Biochemist: A histidine sits on a strand of this target, next to a hydrophobic stretch of helix. The protein is a MaoC family dehydratase N-terminal domain-containing protein from Sphingomonadales.

Its sequence is: MSEADRLDSYIGHRFVPVTAMVEAGRLRFFHKAIGETNPALTKPDEQGRLPIPPTYLFCLEMLDAENPFAFTEELGVPIETILHAEQSFTYRHPVKSGDRLDFLARLENVAHKKGGALTFLTQRVDVTNQNGVEVAEIERTLVIRNGA

The starting minibinder, 85 residues long, is: MRKYDDLSPEEREELEKRRKEFVDYVLPILEPYLKSKGYSEEVIERAMETYRESILSMLKASRYGDYSEKGGEKTVHVPFAAVLR

Computed backbone of the complex, before any changes:
């Protein structure tokens, strides 16, 4: 079985879930790092909760995973060959500090490019909160550099 | 509405400093895992560089990325510069 055929066989694979808490301290640091000054976005609401910036979920998913590189082990790919190509975040409900989020990723597609020198992996992530509400969807494209 | 190109050189430099501080604070969280798995220093350095670039892209795109809105759903799209080589 070729490596390309092997990776194609993972289409539909569900990755190990990640559970993360939206903690206010790290979130405040992120707000400063993006230079956000709008009080509607940087100050607590009436319930004392801070909203997340649109891309914060990337850092949350990555930093709160027990193994942030589990997907490479699940797919059997060398970590040093991975690049991030792009990521989209679509929000359906507000996310704020105090929320507990589950990130449920699956491999949606595999595409082989440049005569097999590059393999593009599309992951789709469903993000649900502590109440079982789907608050966001992430589409992530990763690239494997195959050296050839 | 302010765009990245409307920032003064001083404002851009301050933002870059803040982004670096954030990355330098969070990126070390990843390193102990890689060391525990026995990856070589070269592999660890390459992985950490990839994640550094990704975090920096996410920080920039949070205010200056490509946004769209449809039916009450906001979407932000983040391209990573390192992949375009």
């Amino acid at each position: 079985m070729s490596e390309a055929d092997r990776l194609d066989s993972y289409i539909g694979h569900r990755f190990v879930p990640v559970t993360a808490m939206v903690e206010a301290g790290r979130l405040r640091f992120f707000h400063k790092a993006i230079g956000e000054t709008n009080p509607a976005l940087t100050k607590p609401d009436e319930q004392g909760r801070l909203p997340i910036p649109p891309t914060y979920l990337f850092c949350l998913e990555m930093l709160d995973a027990e193994n942030p590189f589990a997907f490479t082990e699940e797919l059997g790919v060398p970590i040093e060959t991975i690049l991030h190509a792009e990521q989209s975040f679509t929000y359906r409900h507000p996310v704020k500090s105090g929320d507990r989020l589950d990130f449920l990723a699956r491999l949606e597609n595999v595409a082989h490019k440049k005569g097999g020198a590059l393999t593009f992996l599309t992951q789709r992530v469903d993000v649900t909160n502590q109440n079982g509400v789907e608050v966001a969807e992430i589409e992530r494209t990763l690239v494997i550099r195959n050296g050839a | 509405m302010r765009k990245y190109d409307d920032l003064s050189p001083e404002e851009r430099e301050e933002l870059e400093k803040r982004r670096k501080e954030f990355v330098d604070y969070v990126l070390p969280i990843l390193e102990p895992y890689l060391k525990s798995k026995g990856y070589s220093e070269e592999v660890i350095e390459r992985a950490m560089e990839t994640y550094r670039e990704s975090i920096l892209s996410m920080l920039k795109a949070s205010r200056y990325g490509d946004y769209s809105e449809k039916g009450g759903e906001k979407t932000v799209h983040v391209p990573f510069a390192a992949v375009l080589r």

How do they meet?

Structural biologist: Every structure and binding verdict here is computed, not measured. That histidine, target His84, meets Tyr51 and Ser54 on the binder's second helix. The binder's first two helices cover a surface that includes target Phe29, Phe30, Ile34, Met62 and Phe69, while its second strand pairs with the target's backbone at Gln87, Phe89 and Tyr91. Each step is compared with the parent, meaning the best design so far.

Biochemist: Does V76S give this binder better affinity than the starting design has?

Structural biologist: No, predicted affinity is about equal. On the binder's second strand, Val76 rests against target Pro54, Thr55 and Phe89. Serine loses the first two but keeps Phe89, including the backbone hydrogen bond, which suggests that strand pairing matters more here than the side chain. The parent stays.

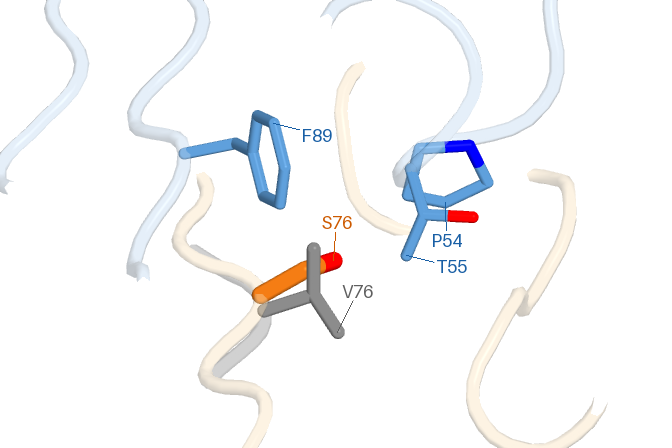
V76S beside target Pro54, Thr55 and Phe89, with the old side chain gray, the new one orange and target residues blue. In every panel, a dashed line is a polar contact in that particular model; the text goes by what most predictions agree on, which may be fewer bonds.

Biochemist: Weaker or stronger: the binder with I29W, Y33L and L59N?

Structural biologist: Far weaker, by prediction. On the binder's first helix, Trp29 adds contact with target Pro68, but Leu33 loses the tyrosine's hydrogen bond to target Asn67 and its contact with Phe69. On the second helix, Asn59 loses target Ala33 and sets a polar amide against Phe30 and Ile34. Burying an amide can be costly, though this step cannot separate the three substitutions.

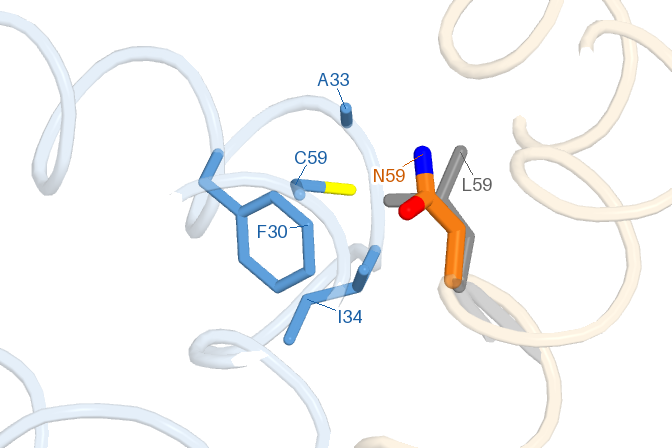
L59N with target Phe30, Ala33, Ile34 and Cys59.

Biochemist: If the binder carried Y25R, K74Q and V76G, would its binding get stronger?

Structural biologist: No, it is expected to stay about the same. Arg25, on the first helix, still lies against target Phe29. On the binder's strand, Gln74 and Gly76 keep their backbone hydrogen bonds to target Tyr91 and Phe89, although glycine gives up all of valine's packing. Again the backbone seems to do the work there.

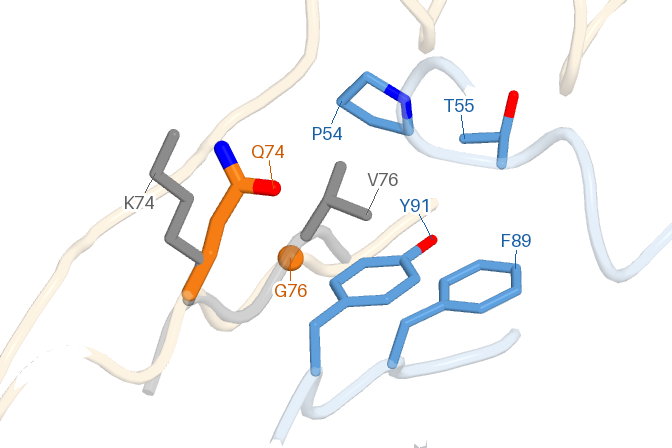
V76G and K74Q with target Pro54, Thr55, Phe89 and Tyr91.

Biochemist: Does L59A alone improve on the parent's affinity?

Structural biologist: No, predicted affinity is poorer. Binder Leu59 spans target Phe30, Ala33 and Ile34, whereas alanine reaches only Phe30. With no other contacts changing, the likely lesson is that this hydrophobic patch needs a side chain large enough to cover it. Leucine stays.

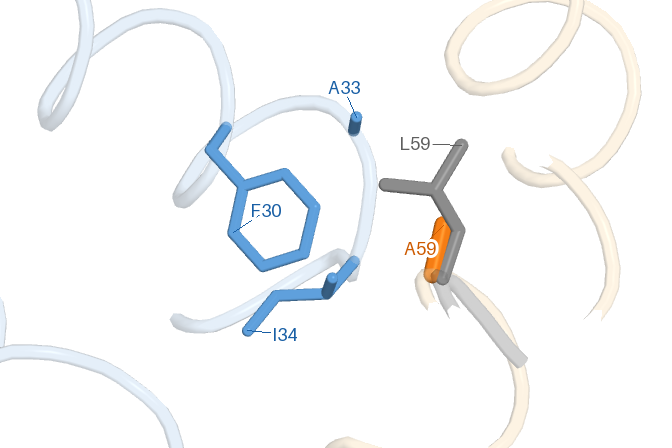
L59A with target Phe30, Ala33 and Ile34.

Biochemist: Is the binder weaker or stronger with Y67R?

Structural biologist: Neither, in the model. Tyr67, on the binder's first strand, leans on target Pro54, and arginine only grazes it. Binder Val76 also sheds some packing, while Leu15 picks up target Ile34. The tyrosine's contact appears dispensable.

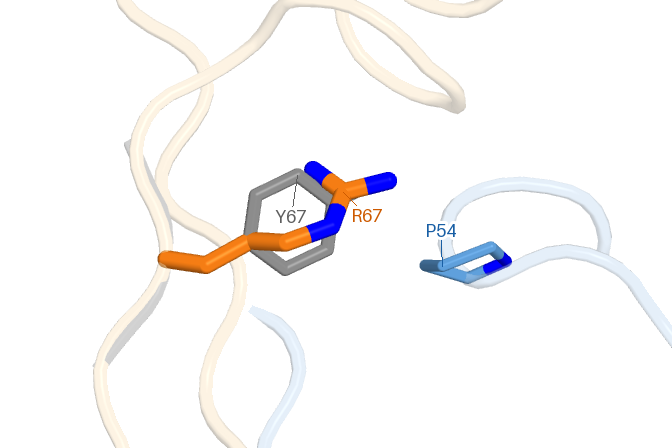
Y67R beside target Pro54.

Biochemist: Would L30M, Y33F and L34F together strengthen binding?

Structural biologist: No, computed binding stays about the same. All three lie on the first helix. Met30 keeps target Pro68 but loses Met62 and Phe69. Phe33, lacking a hydroxyl, loses the hydrogen bond to target Asn67 and lies along Glu66, Asn67 and Pro68. Phe34 meets target Phe69 as leucine does, and binder Tyr39 gains a hydrogen bond to target Glu73. Gains and losses may cancel.

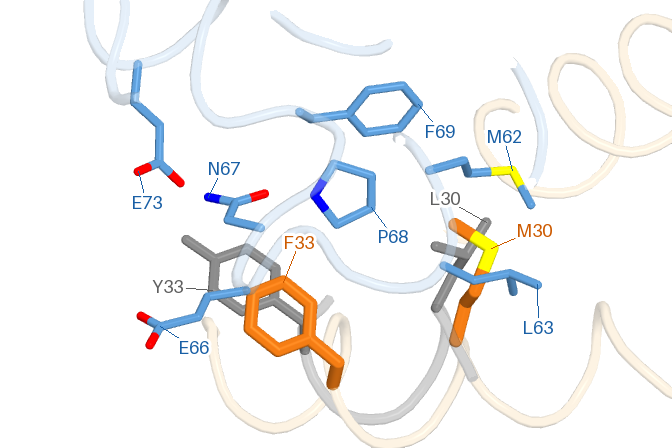
Y33F and L30M with target Met62, Glu66, Asn67, Pro68 and Phe69.

Biochemist: Does F80M give better affinity than the parent has?

Structural biologist: No, the prediction is about equal. In the loop after the binder's second strand, methionine keeps the phenylalanine's contacts with target His84, Ala85 and Glu86 and the backbone hydrogen bond to Ala85, losing Gln87. A flexible nonpolar chain seems an adequate stand-in for the ring. The starting design is still the parent.

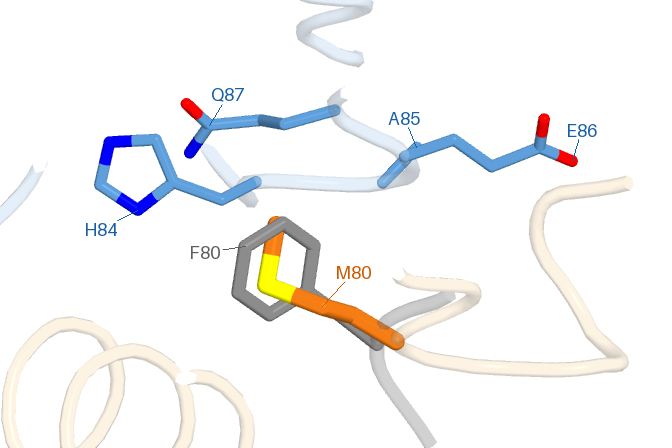
F80M with target His84, Ala85, Glu86 and Gln87.

Biochemist: Weaker or stronger with F22Y?

Structural biologist: Stronger, as predicted from the structure, so this becomes the parent. Phe22, on the binder's first helix, nestles against target Phe29, Phe30 and Ala33. Tyrosine keeps all three and also reaches Cys59. No hydrogen bond to the target appears for the hydroxyl, so the benefit may come from filling the space a little better while preserving the aromatic packing.

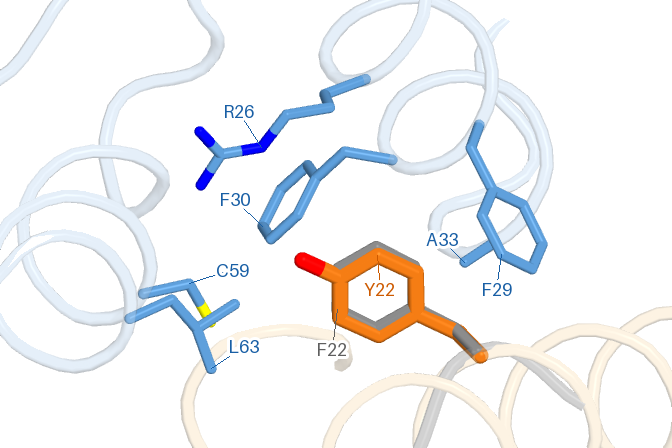
F22Y with target Phe29, Phe30, Ala33 and Cys59.

Biochemist: If that parent carried S62Y, would binding get stronger?

Structural biologist: Yes, it is predicted to get stronger. Ser62, on the second helix, touches target Ile34 and hydrogen-bonds to Thr55. Tyrosine keeps both interactions, extends to target Pro53 and Pro54, and adds a hydrogen bond to the Thr55 backbone. It plausibly fills room that serine leaves empty. S62Y is carried forward with F22Y.

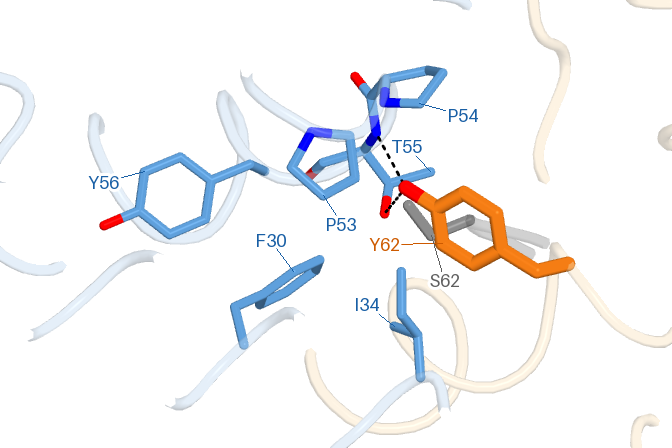
S62Y with target Ile34, Pro53, Pro54 and Thr55.

Biochemist: Do Y22E, T50P and Y67R give better affinity than this parent has?

Structural biologist: No, predicted affinity is far poorer. The model cannot place the binder reliably, so there are no new contacts to read. Glutamate would put a charge where binder Tyr22 meets target Phe29 and Phe30, and Pro50 could distort the binder's second helix. Both are more suspect than Y67R, which is neutral alone on an earlier parent, but neither is isolated.

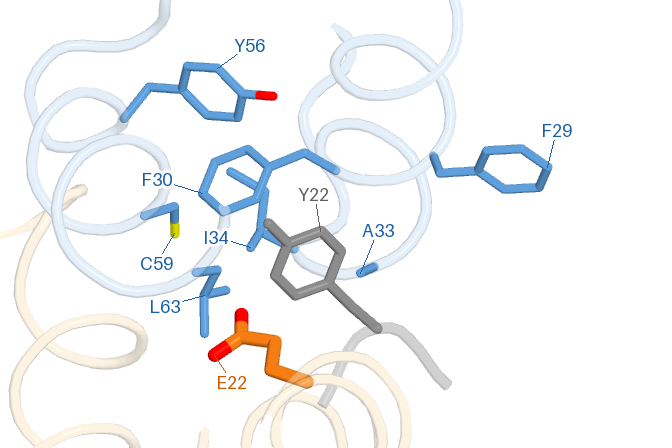
Y22E with target Phe29, Phe30, Ala33 and Cys59.

Biochemist: Weaker or stronger: the binder with S54D?

Structural biologist: Weaker, by prediction. Binder Ser54 touches target Phe58 and hydrogen-bonds to His84, and aspartate does the same, so those contacts do not explain the drop. A carboxylate may be costly to shield from water beside Phe58. Elsewhere, binder Arg46 loses target Glu80, and binder Tyr51 loses a hydrogen bond to the backbone of target Pro68.

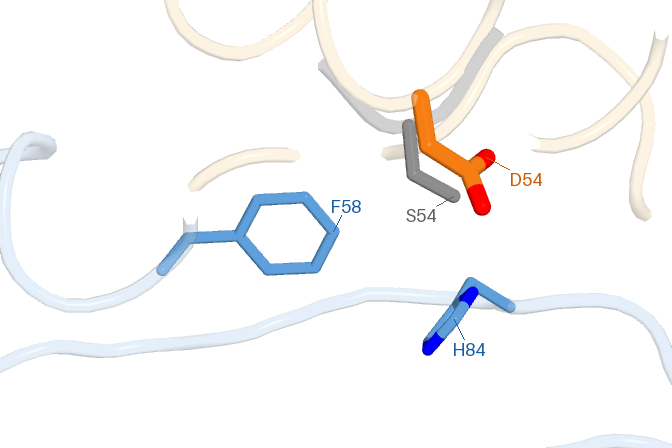
S54D with target Phe58 and His84.

Biochemist: Would binding get stronger with R18E, Y25W and V83F?

Structural biologist: Yes, modelled binding gets stronger, and all three enter the parent. On the first helix, Arg18 holds a positive charge close to target Lys32; glutamate keeps the contact and removes that repulsion. Trp25 retains the tyrosine's contact with target Phe29, and its larger ring also reaches Arg26. Binder loop position 83 has no consistent target contact before or after. The first two substitutions offer the readier explanations, but none can be credited alone.

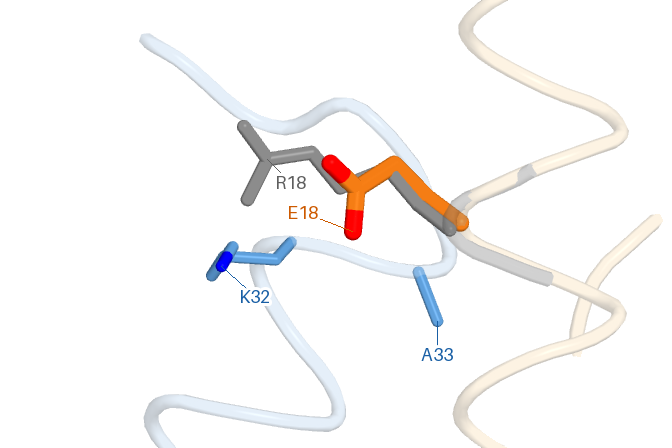
R18E with target Lys32 and Ala33.

Biochemist: Does H77K improve affinity over the new parent?

Structural biologist: No, computed affinity is poorer. His77, on the binder's second strand, hydrogen-bonds to target Glu86. Lysine only brushes target Glu86, Gln87 and Ser88, and binder Phe80 loses its Glu86 contact too. Lysine near glutamate looks attractive on paper, yet no salt bridge forms, perhaps because the long chain does not place its charge suitably.

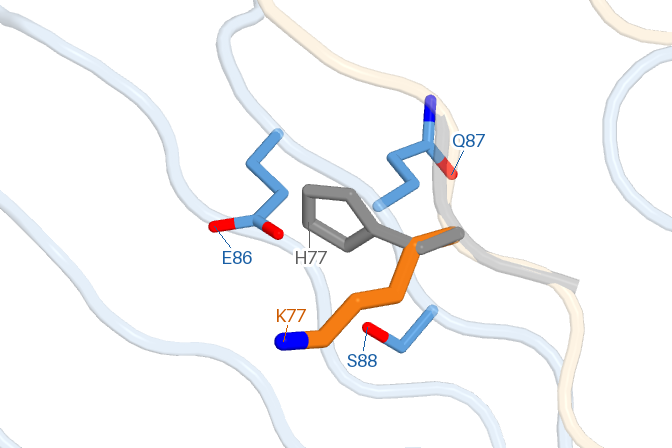
H77K with target Glu86, Gln87 and Ser88.

Biochemist: Is the binder weaker or stronger with L30M, L34F and P79K?

Structural biologist: Much weaker, in the prediction. On the first helix, Met30 loses target Phe69, while Phe34 keeps it and adds Ile79. In the loop after the binder's strand, Lys79 settles against target Glu86, which proline hardly reaches. Farther off, binder Tyr62 loses its hydrogen bonds to target Thr55 and a contact it has with Phe30 in this parent. This step alone cannot assign the blame.

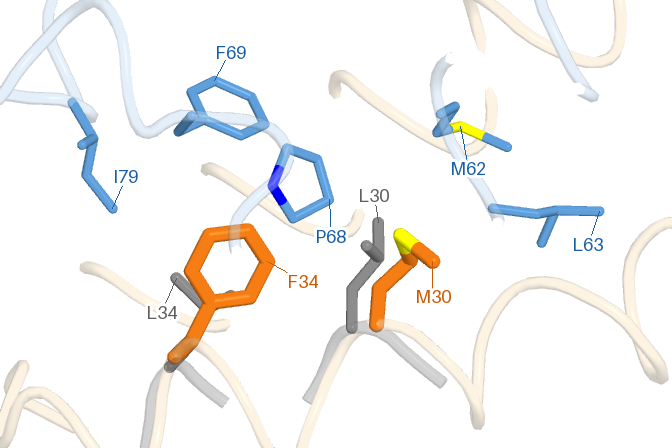
L30M and L34F with target Met62, Pro68, Phe69 and Ile79.

Biochemist: If the current parent carried S54D, would its binding get stronger?

Structural biologist: No, it is again expected to weaken. Aspartate keeps serine's contacts with target Phe58 and His84, but along the second helix, binder Arg46, Ala47 and Thr50 lose target Glu80, Ile79 and Leu83, respectively. The same result on two parents suggests that this spot suits a small, neutral side chain better than an acidic one.

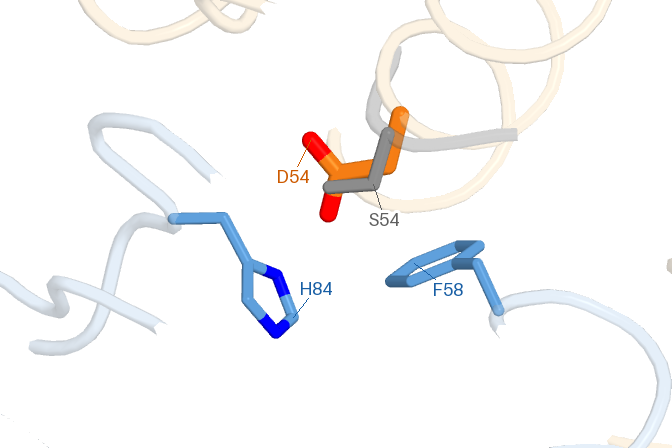
S54D beside target Phe58 and His84.

Biochemist: Does P79K by itself give better affinity?

Structural biologist: No, predicted affinity is far poorer, so this substitution could suffice to explain the drop with L30M and L34F. Lys79 again gains target Glu86, and binder Tyr62 again loses target Phe30 and its hydrogen bonds to Thr55, though it gains one to Glu36. Since Pro79 scarcely meets the target, its value may lie in its ring, which restricts the backbone where the strand ends.

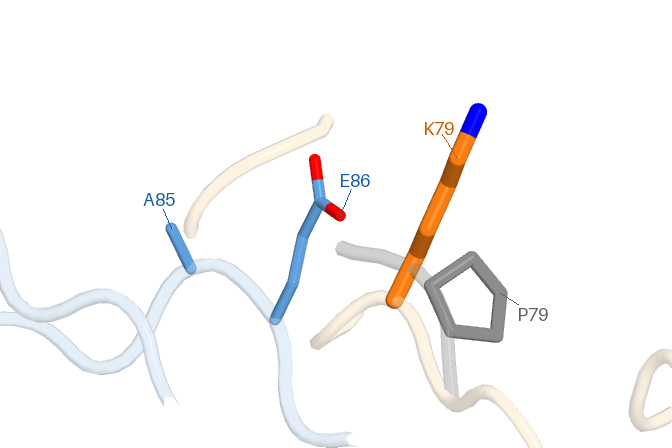
P79K with target Ala85 and Glu86.

Biochemist: Weaker or stronger with Y62I?

Structural biologist: Neither, by prediction, so tyrosine stays. Isoleucine keeps target Ile34, Pro54 and Thr55 but gives up Phe30, Pro53 and the hydrogen bonds. This suggests that tyrosine's advantage over serine comes mainly from bulk. It also makes the loss of those hydrogen bonds a doubtful explanation for P79K.

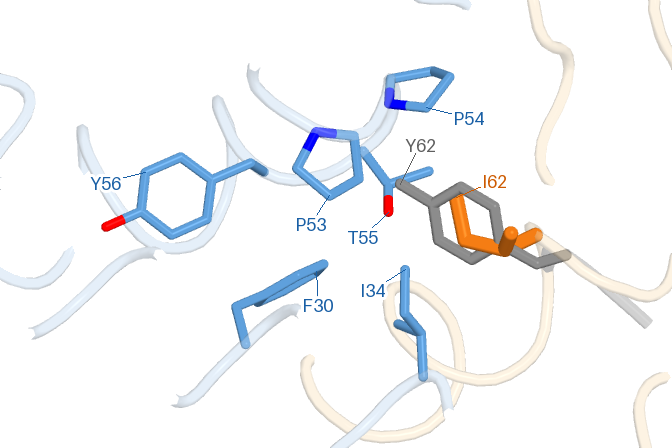
Y62I with target Phe30, Ile34, Pro53, Pro54 and Thr55.

Biochemist: Would I29L make binding stronger?

Structural biologist: No, modelled binding stays about the same. From the binder's first helix, either side chain touches target Leu63. They match in size and are both nonpolar, and the position of the branch seems unimportant here. The parent keeps Ile29.

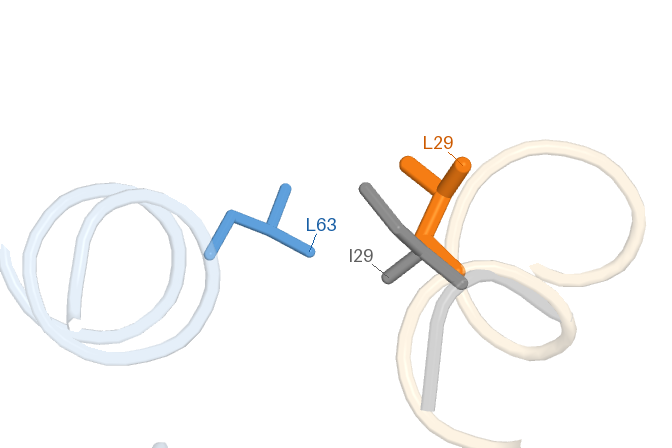
I29L beside target Leu63.

Biochemist: Which design comes out best overall?

Structural biologist: The one carrying R18E, F22Y, Y25W, S62Y and V83F. It is predicted to bind far better than the starting design, and its interface is modelled with confidence.

Its sequence is: MRKYDDLSPEEREELEKERKEYVDWVLPILEPYLKSKGYSEEVIERAMETYRESILSMLKAYRYGDYSEKGGEKTVHVPFAAFLR

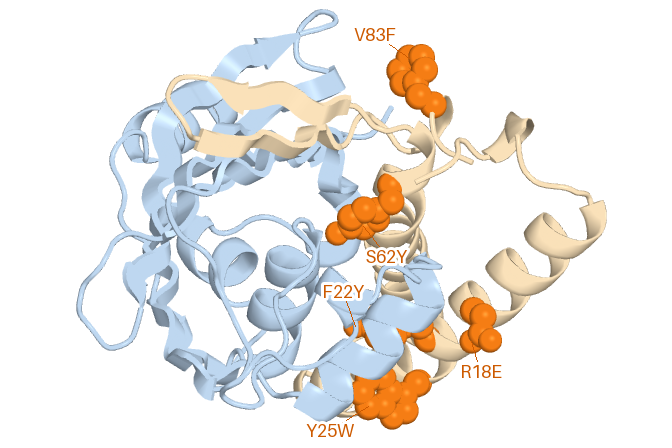
The whole final complex, with the target pale blue, the binder pale orange and side chains that differ from the start as orange spheres.

Biochemist: So what does this target want from a binder?

Structural biologist: The predictions favor generous coverage of the hydrophobic patch around target Phe29, Phe30, Ala33 and Ile34. On the binder, that means tyrosine at 22, leucine at 59, and a bulky residue such as tyrosine or isoleucine at 62, reaching target Pro54 and Thr55. Glutamate at 18 near target Lys32, tryptophan at 25 and phenylalanine at 83 are favored as a group.

Along the target's strand, they favor backbone pairing, with binder Ser54 against target His84, binder His77 against target Glu86, and proline at binder position 79. Binder positions 67, 74, 76 and 80 tolerate the replacements seen here, as does 29 with leucine. The predictions argue against shrinking binder Leu59, putting aspartate at 54, or putting lysine at 77 or 79. Less certainly, because they come only in combinations, they also discourage glutamate at 22, asparagine at 59 and proline at 50 in the second helix.